Client: My target is an RNA-binding S4 domain-containing protein from the Parcubacteria group: MDNVIFPMRINKYLAQKFNSTRRSVDEFIKKKQVFINNKLAVLGDKVQATDVVEFRYRGKLPPPSSKYRS

My starting binder is this nanobody: QVQLVESGGGLVQAGDSLRLSCAASGRTDYIAAVAWFRQAPGKEREFVAAIITAFGFTYYADSVRGRFTISKDNAKNTVNLRMNSLKSEDTAIYYCAATTILRVQLITRAEQYDYWGQGTQVTVSS

In silico complex, binder last:
Amino acid sequence: MDNVIFPMRINKYLAQKFNSTRRSVDEFIKKKQVFINNKLAVLGDKVQATDVVEFRYRGKLPPPSSKYRS
Amino acid sequence: QVQLVESGGGLVQAGDSLRLSCAASGRTDYIAAVAWFRQAPGKEREFVAAIITAFGFTYYADSVRGRFTISKDNAKNTVNLRMNSLKSEDTAIYYCAATTILRVQLITRAEQYDYWGQGTQVTVSS
């Protein structure tokens, strides 16, 4: 079973979700492509179970009505 | 706008392999993730696999893990689904879908994806 003890480091959270490594996730974060609650994530950030975690390929703000997209 | 066109479907026998392709055109430079979904007659659409385009992270439904492989071809701007060891229960219309913002907790949810192809039929006979 997944270890779901929050708060959790964002890189651990995403590495577990995608069966990847924390180092690989840090590359997303360094490229400014990971957001927590609509704010840019930085290395070392932690997430709560209720946080919204988003990947934006080019780091851009979502279009209008981003909660539901387009 | 993003347009998605699936290809590669067909009739195969159980145990065979098949490769689906999803060609993307239009404003593809914002696509954060591409996924495959499938829908069998009389059933709800179900998640199959997804790829996060920047780094190639992949995510699979348990029913296809180990048999299917999703990959991206940057030169052709396509996302491919290689399906090995096909079973009759894999029979479905397969849809390619894309989103510009991936809410990672919702990666398996069809509502997460803004753009959809028209689908390609895969039929696996025993």
């Amino acid at each position: 079973m997944d270890n779901v003890i929050f708060p959790m480091r964002i890189n651990k959270y995403l590495a577990q979700k995608f069966n990847s490594t924390r180092r690989s996730v840090d590359e997303f974060i360094k490229k400014k492509q990971v957001f927590i609650n609509n704010k840019l994530a930085v290395l070392g950030d932690k997430v709560q179970a209720t946080d919204v975690v988003e990947f934006r390929y080019r780091g851009k703000l979502p279009p209008p009505s981003s909660k539901y997209r387009s | 706008q993003v347009q998605l066109v699936e290809s590669g479907g067909g009739l195969v026998q159980a145990g065979d392999s098949l490769r689906l392709s999803c060609a993307a055109s239009g404003r593809t430079d914002y696509i954060a993730a591409v996924a495959w979904f499938r829908q069998a007659p009389g059933k709800e659409r179900e998640f199959v696999a997804a790829i996060i385009t920047a780094f190639g992270f992949t995510y699979y439904a348990d029913s296809v893990r180990g048999r299917f492989t999703i990959s991206k071809d940057n030169a052709k701007n396509t996302v491919n689904l290689r399906m090995n060891s096909l079973k009759s229960e894999d029979t479905a219309i397969y849809y390619c879908a894309a989103t510009t913002i991936l809410r990672v907790q919702l990666i398996t949810r069809a509502e997460q994806y803004d753009y959809w192809g028209q689908g390609t039929q895969v039929t696996v006979s025993s």

How does it sit?

Consultant: All structures and changes in binding here are computed, with no laboratory measurement. Numbering runs sequentially along each chain, without an antibody scheme.

The binder's CDR2 loop lays Ile52, Phe55, Phe57 and Tyr59 across a largely hydrophobic surface around target Phe18 and Phe28. In CDR3, Leu102 and Val104 pair backbone to backbone with target Phe55 and Val53, while Arg103 forms a salt bridge with target Glu54. CDR1 adds another, from Asp29 to target Arg58.

Client: What do alanine 54 to phenylalanine, valine 104 to phenylalanine and glutamine 112 to aspartate do to affinity?

Consultant: They lower predicted affinity, so the starting design stays. Binder Phe54 adds contact with target Lys31. Binder Phe104 keeps its backbone bonds and reaches further, including to target Phe28 and Phe55. Position 112, in CDR3, has no steady contact either way. The rings touch more but may crowd the interface.

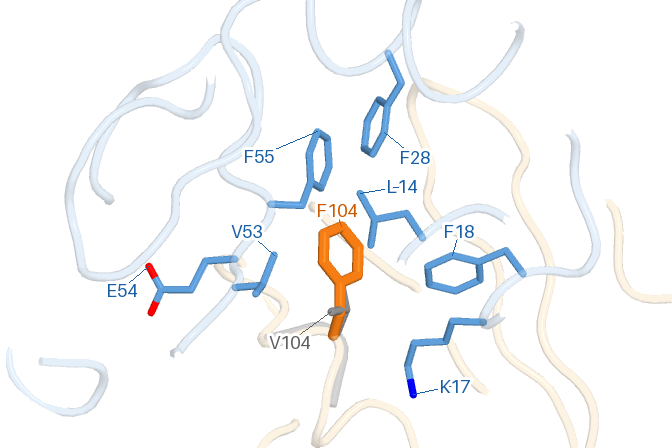
Valine 104 to phenylalanine near target Leu14, Phe18, Phe28 and Phe55, with the old side chain gray, the new one orange and target residues blue. Dashes in these pictures mark polar contacts in a single prediction; some don't hold up in repeat predictions, and the text doesn't count them.

Client: Tell me if phenylalanine 55 to leucine with tyrosine 113 to glutamine compromises binding.

Consultant: No, predicted binding is intact, though no better, so neither is kept. Binder Leu55 still meets target Phe28 but gives up Glu27 and Lys31, suggesting those contacts are dispensable. Target Phe28 also trades binder Phe57 for Ala54. Position 113, in CDR3, makes no lasting contact.

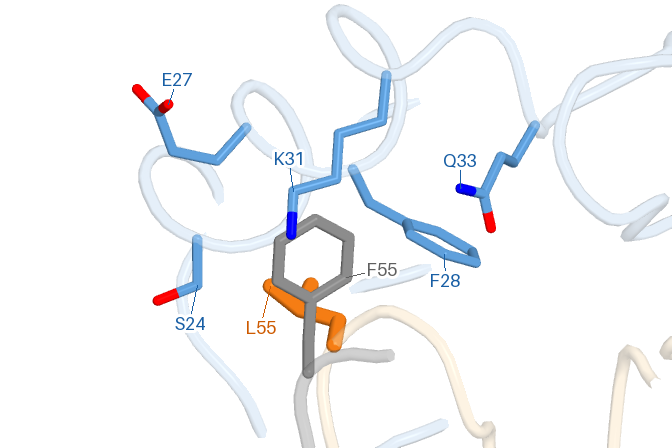
Phenylalanine 55 to leucine beside target Glu27, Phe28 and Lys31.

Client: What happens to binding with alanine 32 to serine and threonine 100 to valine?

Consultant: Binding is predicted to improve, making this the best design so far. The contacts don't explain why. In CDR1, Ser32 only grazes target Phe55, which alanine rested against. In CDR3, Val100 skims target Phe55, Arg56 and Tyr57, as threonine did.

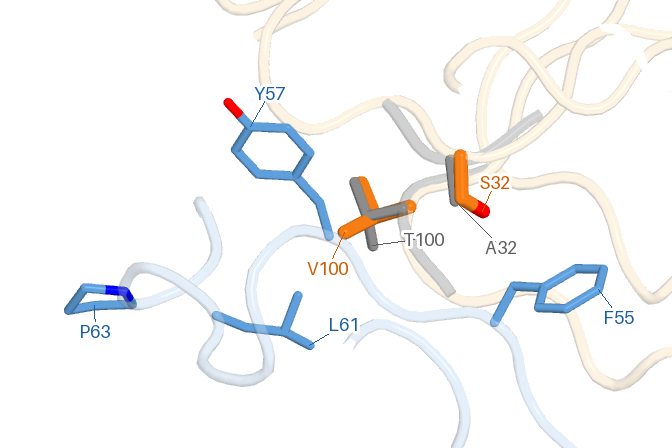
Threonine 100 to valine and alanine 32 to serine near target Phe55 and Tyr57.

Client: Do phenylalanine 57 to leucine and leucine 102 to valine make a better or a worse binder?

Consultant: A worse one, as modelled, so both are dropped. Binder Leu57 keeps target Phe18 and Phe28 and picks up Phe55, but loses Ser20, Ser24 and Val25. Binder Val102 preserves leucine's backbone bond and packing. I suspect leucine cannot cover what the broad ring at 57 covers.

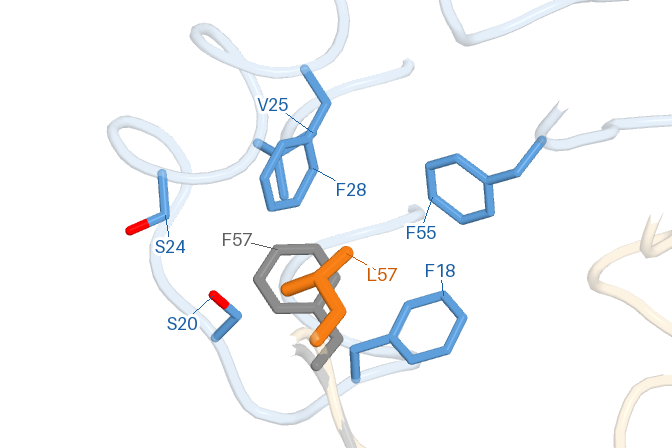
Phenylalanine 57 to leucine among target Phe18, Ser20, Ser24, Val25 and Phe28.

Client: How do alanine 54 to glutamine and threonine 58 to phenylalanine affect affinity?

Consultant: Predicted affinity holds steady, and neither is adopted. Binder Gln54 lies against target Gln33 and Tyr57, where alanine only brushed Gln33, so there seems to be room for a flexible polar chain. CDR2 position 58 hardly reaches target Phe18 with either residue.

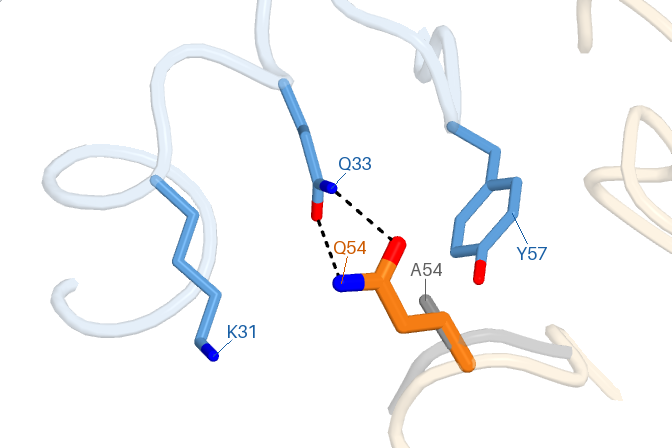
Alanine 54 to glutamine near target Gln33 and Tyr57.

Client: Tell me whether isoleucine 52 to valine, isoleucine 101 to leucine and arginine 103 to serine compromise binding.

Consultant: Yes, predicted binding suffers severely, and all are discarded. Binder Val52 keeps target Phe18 and Phe55 and adds Phe28. In CDR3, Leu101 loses target Leu61, and Ser103 scarcely reaches target Val52 and Glu54, which arginine lay across. Serine may be too short to cover that strand, though its effect isn't isolated.

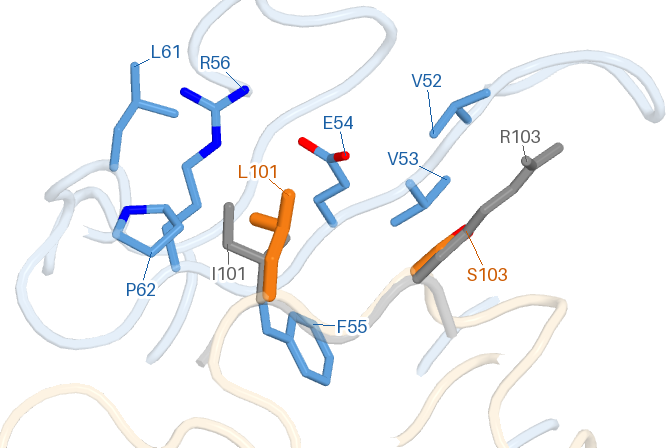
Isoleucine 101 to leucine and arginine 103 to serine by target Val52, Glu54, Arg56 and Leu61.

Client: What happens with phenylalanine 57 to histidine, leucine 102 to methionine and arginine 103 to tyrosine?

Consultant: Predicted binding deteriorates sharply, so none is kept. The binder has no reliable modelled placement, leaving no new contacts to read. Histidine may be too polar for the surface around target Phe18 and Phe28, but the other replacements also alter the stretch that follows the target's strand.

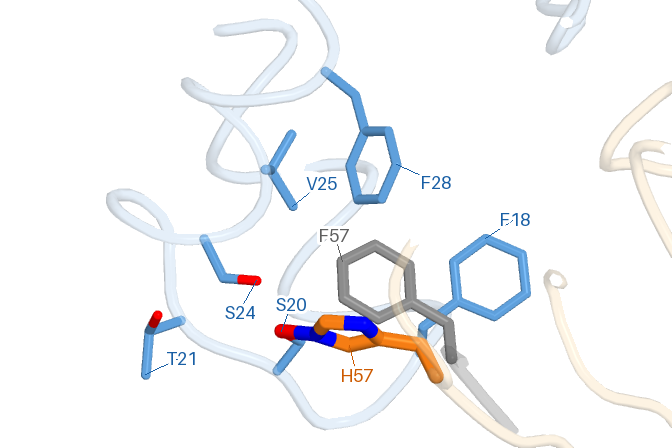
Phenylalanine 57 to histidine with target Phe18, Ser24, Val25 and Phe28.

Client: Is the binder better or worse with alanine 54 to glutamine and phenylalanine 57 to glutamine?

Consultant: Worse, by prediction, and the pair is set aside. Binder Gln54 now meets target Phe28 and Tyr57. Binder Gln57 touches target Phe18 and hydrogen-bonds to its backbone, but abandons the ring's other partners. Since Gln54 was tolerated earlier, the likely cost is lost hydrophobic coverage at 57.

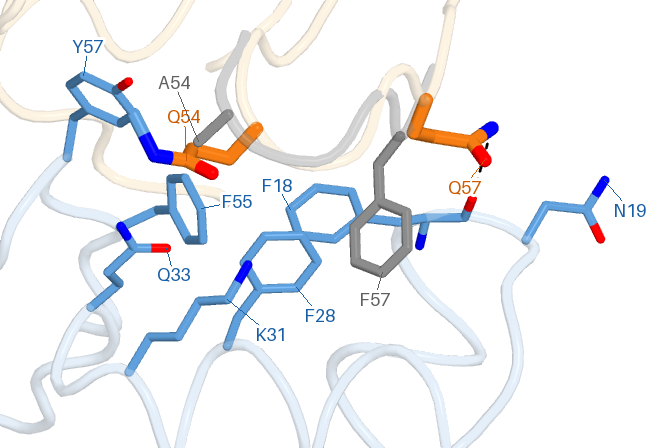
Phenylalanine 57 to glutamine and alanine 54 to glutamine near target Phe18, Phe28 and Tyr57.

Client: What do isoleucine 101 to tyrosine, valine 104 to glutamine and isoleucine 107 to tryptophan do to affinity?

Consultant: They lower predicted affinity greatly and are not retained. No dependable bound structure emerges from these CDR3 replacements. Binder Val104 sat among target Leu14, Phe18, Val53 and Phe55, an oily setting that plausibly disfavors an amide. Larger rings at 101 and at 107, which rested on target Phe18, could also interfere.

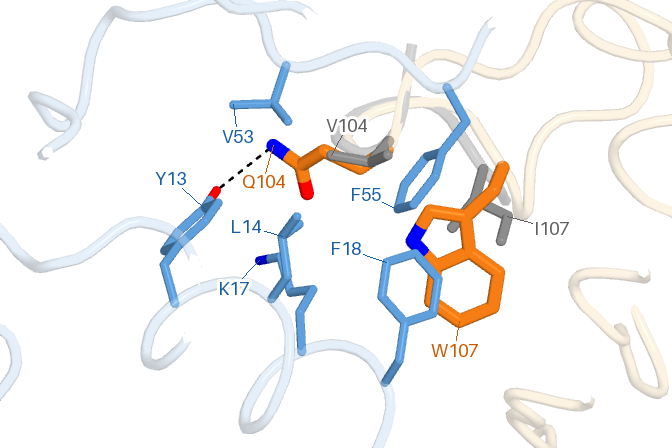
Valine 104 to glutamine and isoleucine 107 to tryptophan near target Leu14, Phe18, Val53 and Phe55.

Client: Do aspartate 29 to serine and arginine 103 to lysine compromise binding?

Consultant: No, predicted binding is comparable, and the best design so far stands. Binder Lys103, also long and positive, covers target Val52 and Glu54 as arginine does. Binder Asp29 has no salt bridge to lose in the best design so far; like serine, it merely brushes target Tyr57.

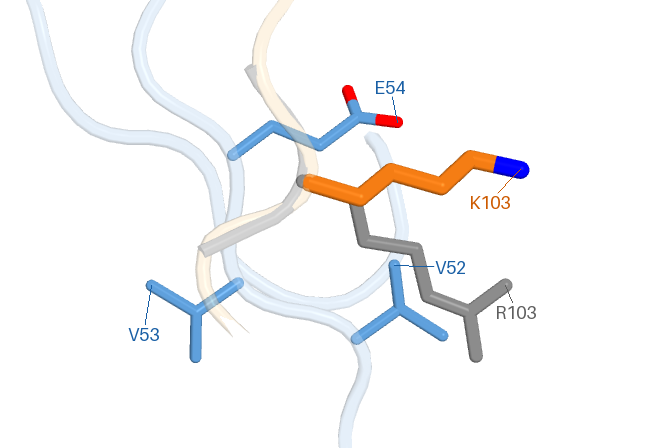
Arginine 103 to lysine beside target Val52 and Glu54.

Client: What happens to binding with phenylalanine 55 to aspartate and isoleucine 101 to threonine?

Consultant: It probably stays level, so neither is carried forward. Binder Asp55 keeps target Phe28 and loses Lys31, while Thr101 keeps target Glu54 and Arg56 and loses Leu61. Both positions accept smaller, polar residues, perhaps because they lie near the rim.

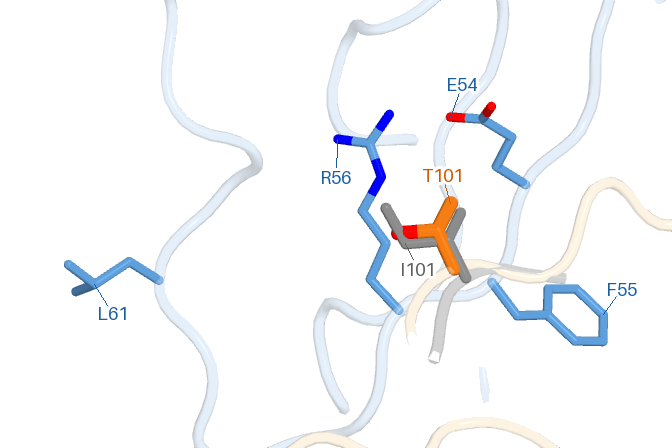
Isoleucine 101 to threonine near target Glu54, Arg56 and Leu61.

Client: Do tyrosine 59 to leucine, leucine 102 to alanine and glutamine 105 to tyrosine make a better or a worse binder?

Consultant: A worse binder is predicted, so they are dropped. Binder Leu59 still meets target Phe18, and Ala102 keeps its backbone bond. In CDR3, Tyr105 rests on target Val52 but forfeits glutamine's hydrogen bonds to target Tyr13 and the Asp51 backbone. Binder Ile107 also leaves target Phe18. Those losses may contribute.

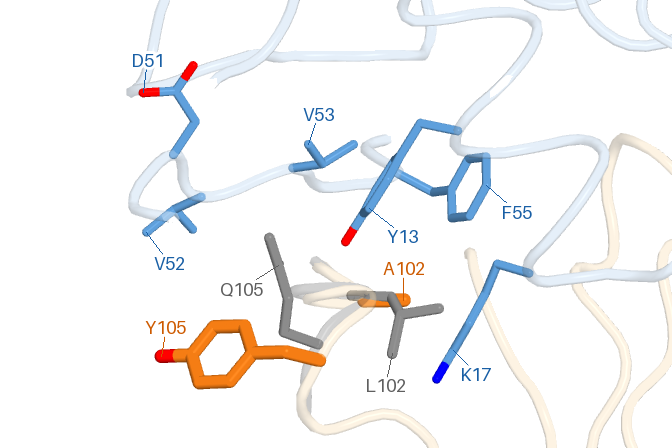
Glutamine 105 to tyrosine and leucine 102 to alanine near target Tyr13, Asp51, Val52 and Phe55.

Client: What do leucine 102 to arginine and arginine 103 to leucine do to affinity?

Consultant: Predicted affinity falls steeply, and the swap is discarded. The complex is too uncertain to show contacts. Neighboring side chains on a strand face opposite ways, so this may push a charge toward target Phe55 while removing one beside target Glu54.

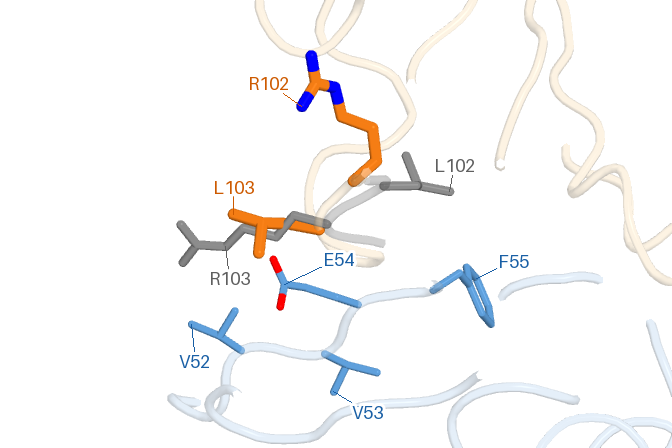
Leucine 102 to arginine and arginine 103 to leucine along target Val52, Glu54 and Phe55.

Client: Tell me if aspartate 29 to isoleucine, alanine 54 to serine and glutamine 112 to glutamate compromise binding.

Consultant: They don't; they strengthen predicted binding, and this becomes the best design so far. Binder Ile29 settles against target Tyr57, and Ser54 hydrogen-bonds to target Gln33, each replacing a glancing contact. Binder Ser32 gains packing with target Phe55, Val104 loses target Leu14, and Glu112 has no steady partner. Both the nonpolar fit at 29 and the small hydroxyl at 54 could help.

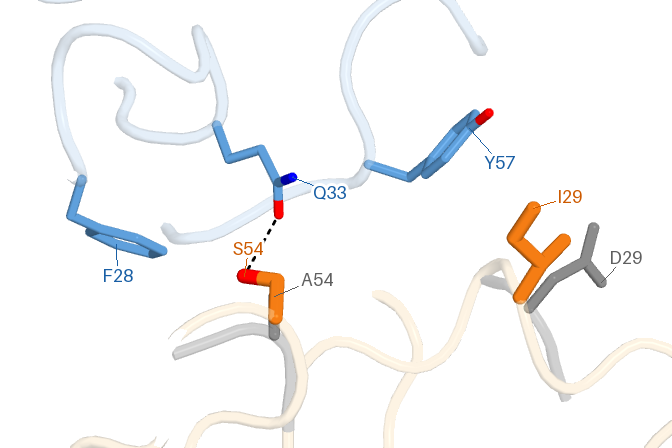
Alanine 54 to serine and aspartate 29 to isoleucine near target Gln33 and Tyr57.

Client: What happens to binding with valine 104 to isoleucine and tyrosine 115 to asparagine?

Consultant: It probably deteriorates, so neither stays. Binder Ile104 keeps valine's contacts and adds target Tyr13 and Leu14, while binder Phe55 loses target Ser24. Even one extra carbon may crowd position 104, although 115, in CDR3 and without steady target contact, could affect the loop's shape.

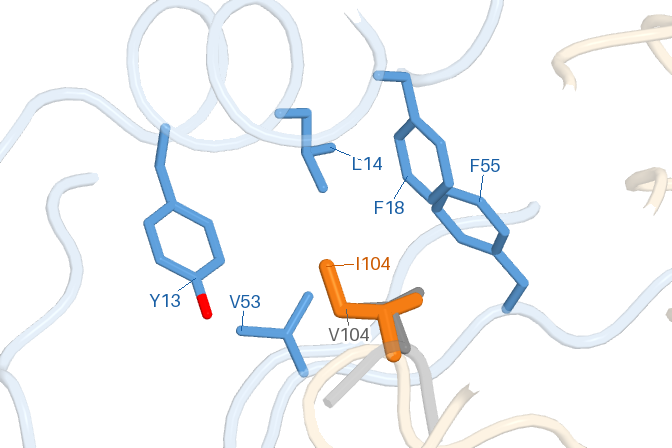
Valine 104 to isoleucine among target Tyr13, Leu14, Phe18, Val53 and Phe55.

Client: Do threonine 99 to valine and arginine 103 to histidine make a better or a worse binder?

Consultant: A better binder, as computed, and both are kept. Binder His103 holds target Val52 but releases Glu54, and CDR3 position 99 has no steady contact either way. Binder Ser32 gains a hydrogen bond to the target Phe55 backbone, Val104 gains target Glu54, and Gln105 loses its bond to target Tyr13. The loops may settle more favorably, but neither replacement earns sole credit.

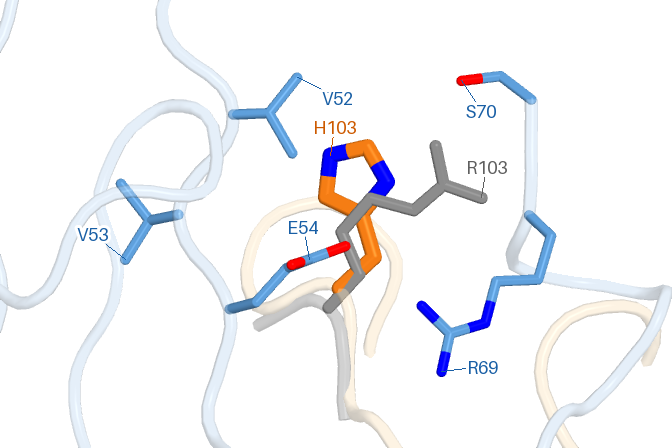
Arginine 103 to histidine beside target Val52 and Glu54.

Client: Which design is best overall?

Consultant: That last variant, predicted to bind far better than the start, with a confidently modelled interface. It carries Ile29, Ser32, Ser54, Val99, Val100, His103 and Glu112.

Its sequence is: QVQLVESGGGLVQAGDSLRLSCAASGRTIYISAVAWFRQAPGKEREFVAAIITSFGFTYYADSVRGRFTISKDNAKNTVNLRMNSLKSEDTAIYYCAAVVILHVQLITRAEEYDYWGQGTQVTVSS

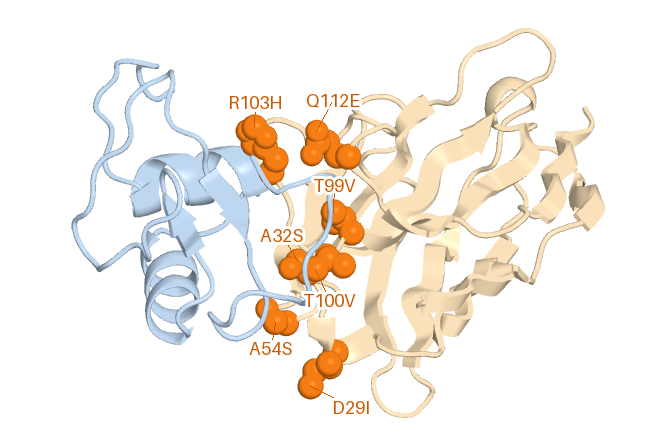
The whole final complex, target pale blue and binder pale orange, with side chains that differ from the start as orange spheres.

Client: What does this target want from a binder?

Consultant: The predictions favor hydrophobic coverage of target Phe18 and Phe28, with Phe57 supported by Ile52 and Tyr59, alongside CDR3 backbone pairing with target Val53 and Phe55. In that loop they favor Leu102, a compact Val104 and a hydrogen-bonding Gln105. Position 103 accepts histidine, lysine or arginine, with no apparent need for a salt bridge.

Around this core, they favor small hydroxyl side chains at binder 32 and 54 and a nonpolar one at 29, against target Tyr57. Binder positions 55 and 101 tolerate smaller, polar residues.

They disfavor smaller or polar residues at 57, larger or polar ones at 104, replacing Leu102, and serine, leucine or tyrosine at 103. Since replacements always come in groups here, each single-position preference remains an inference.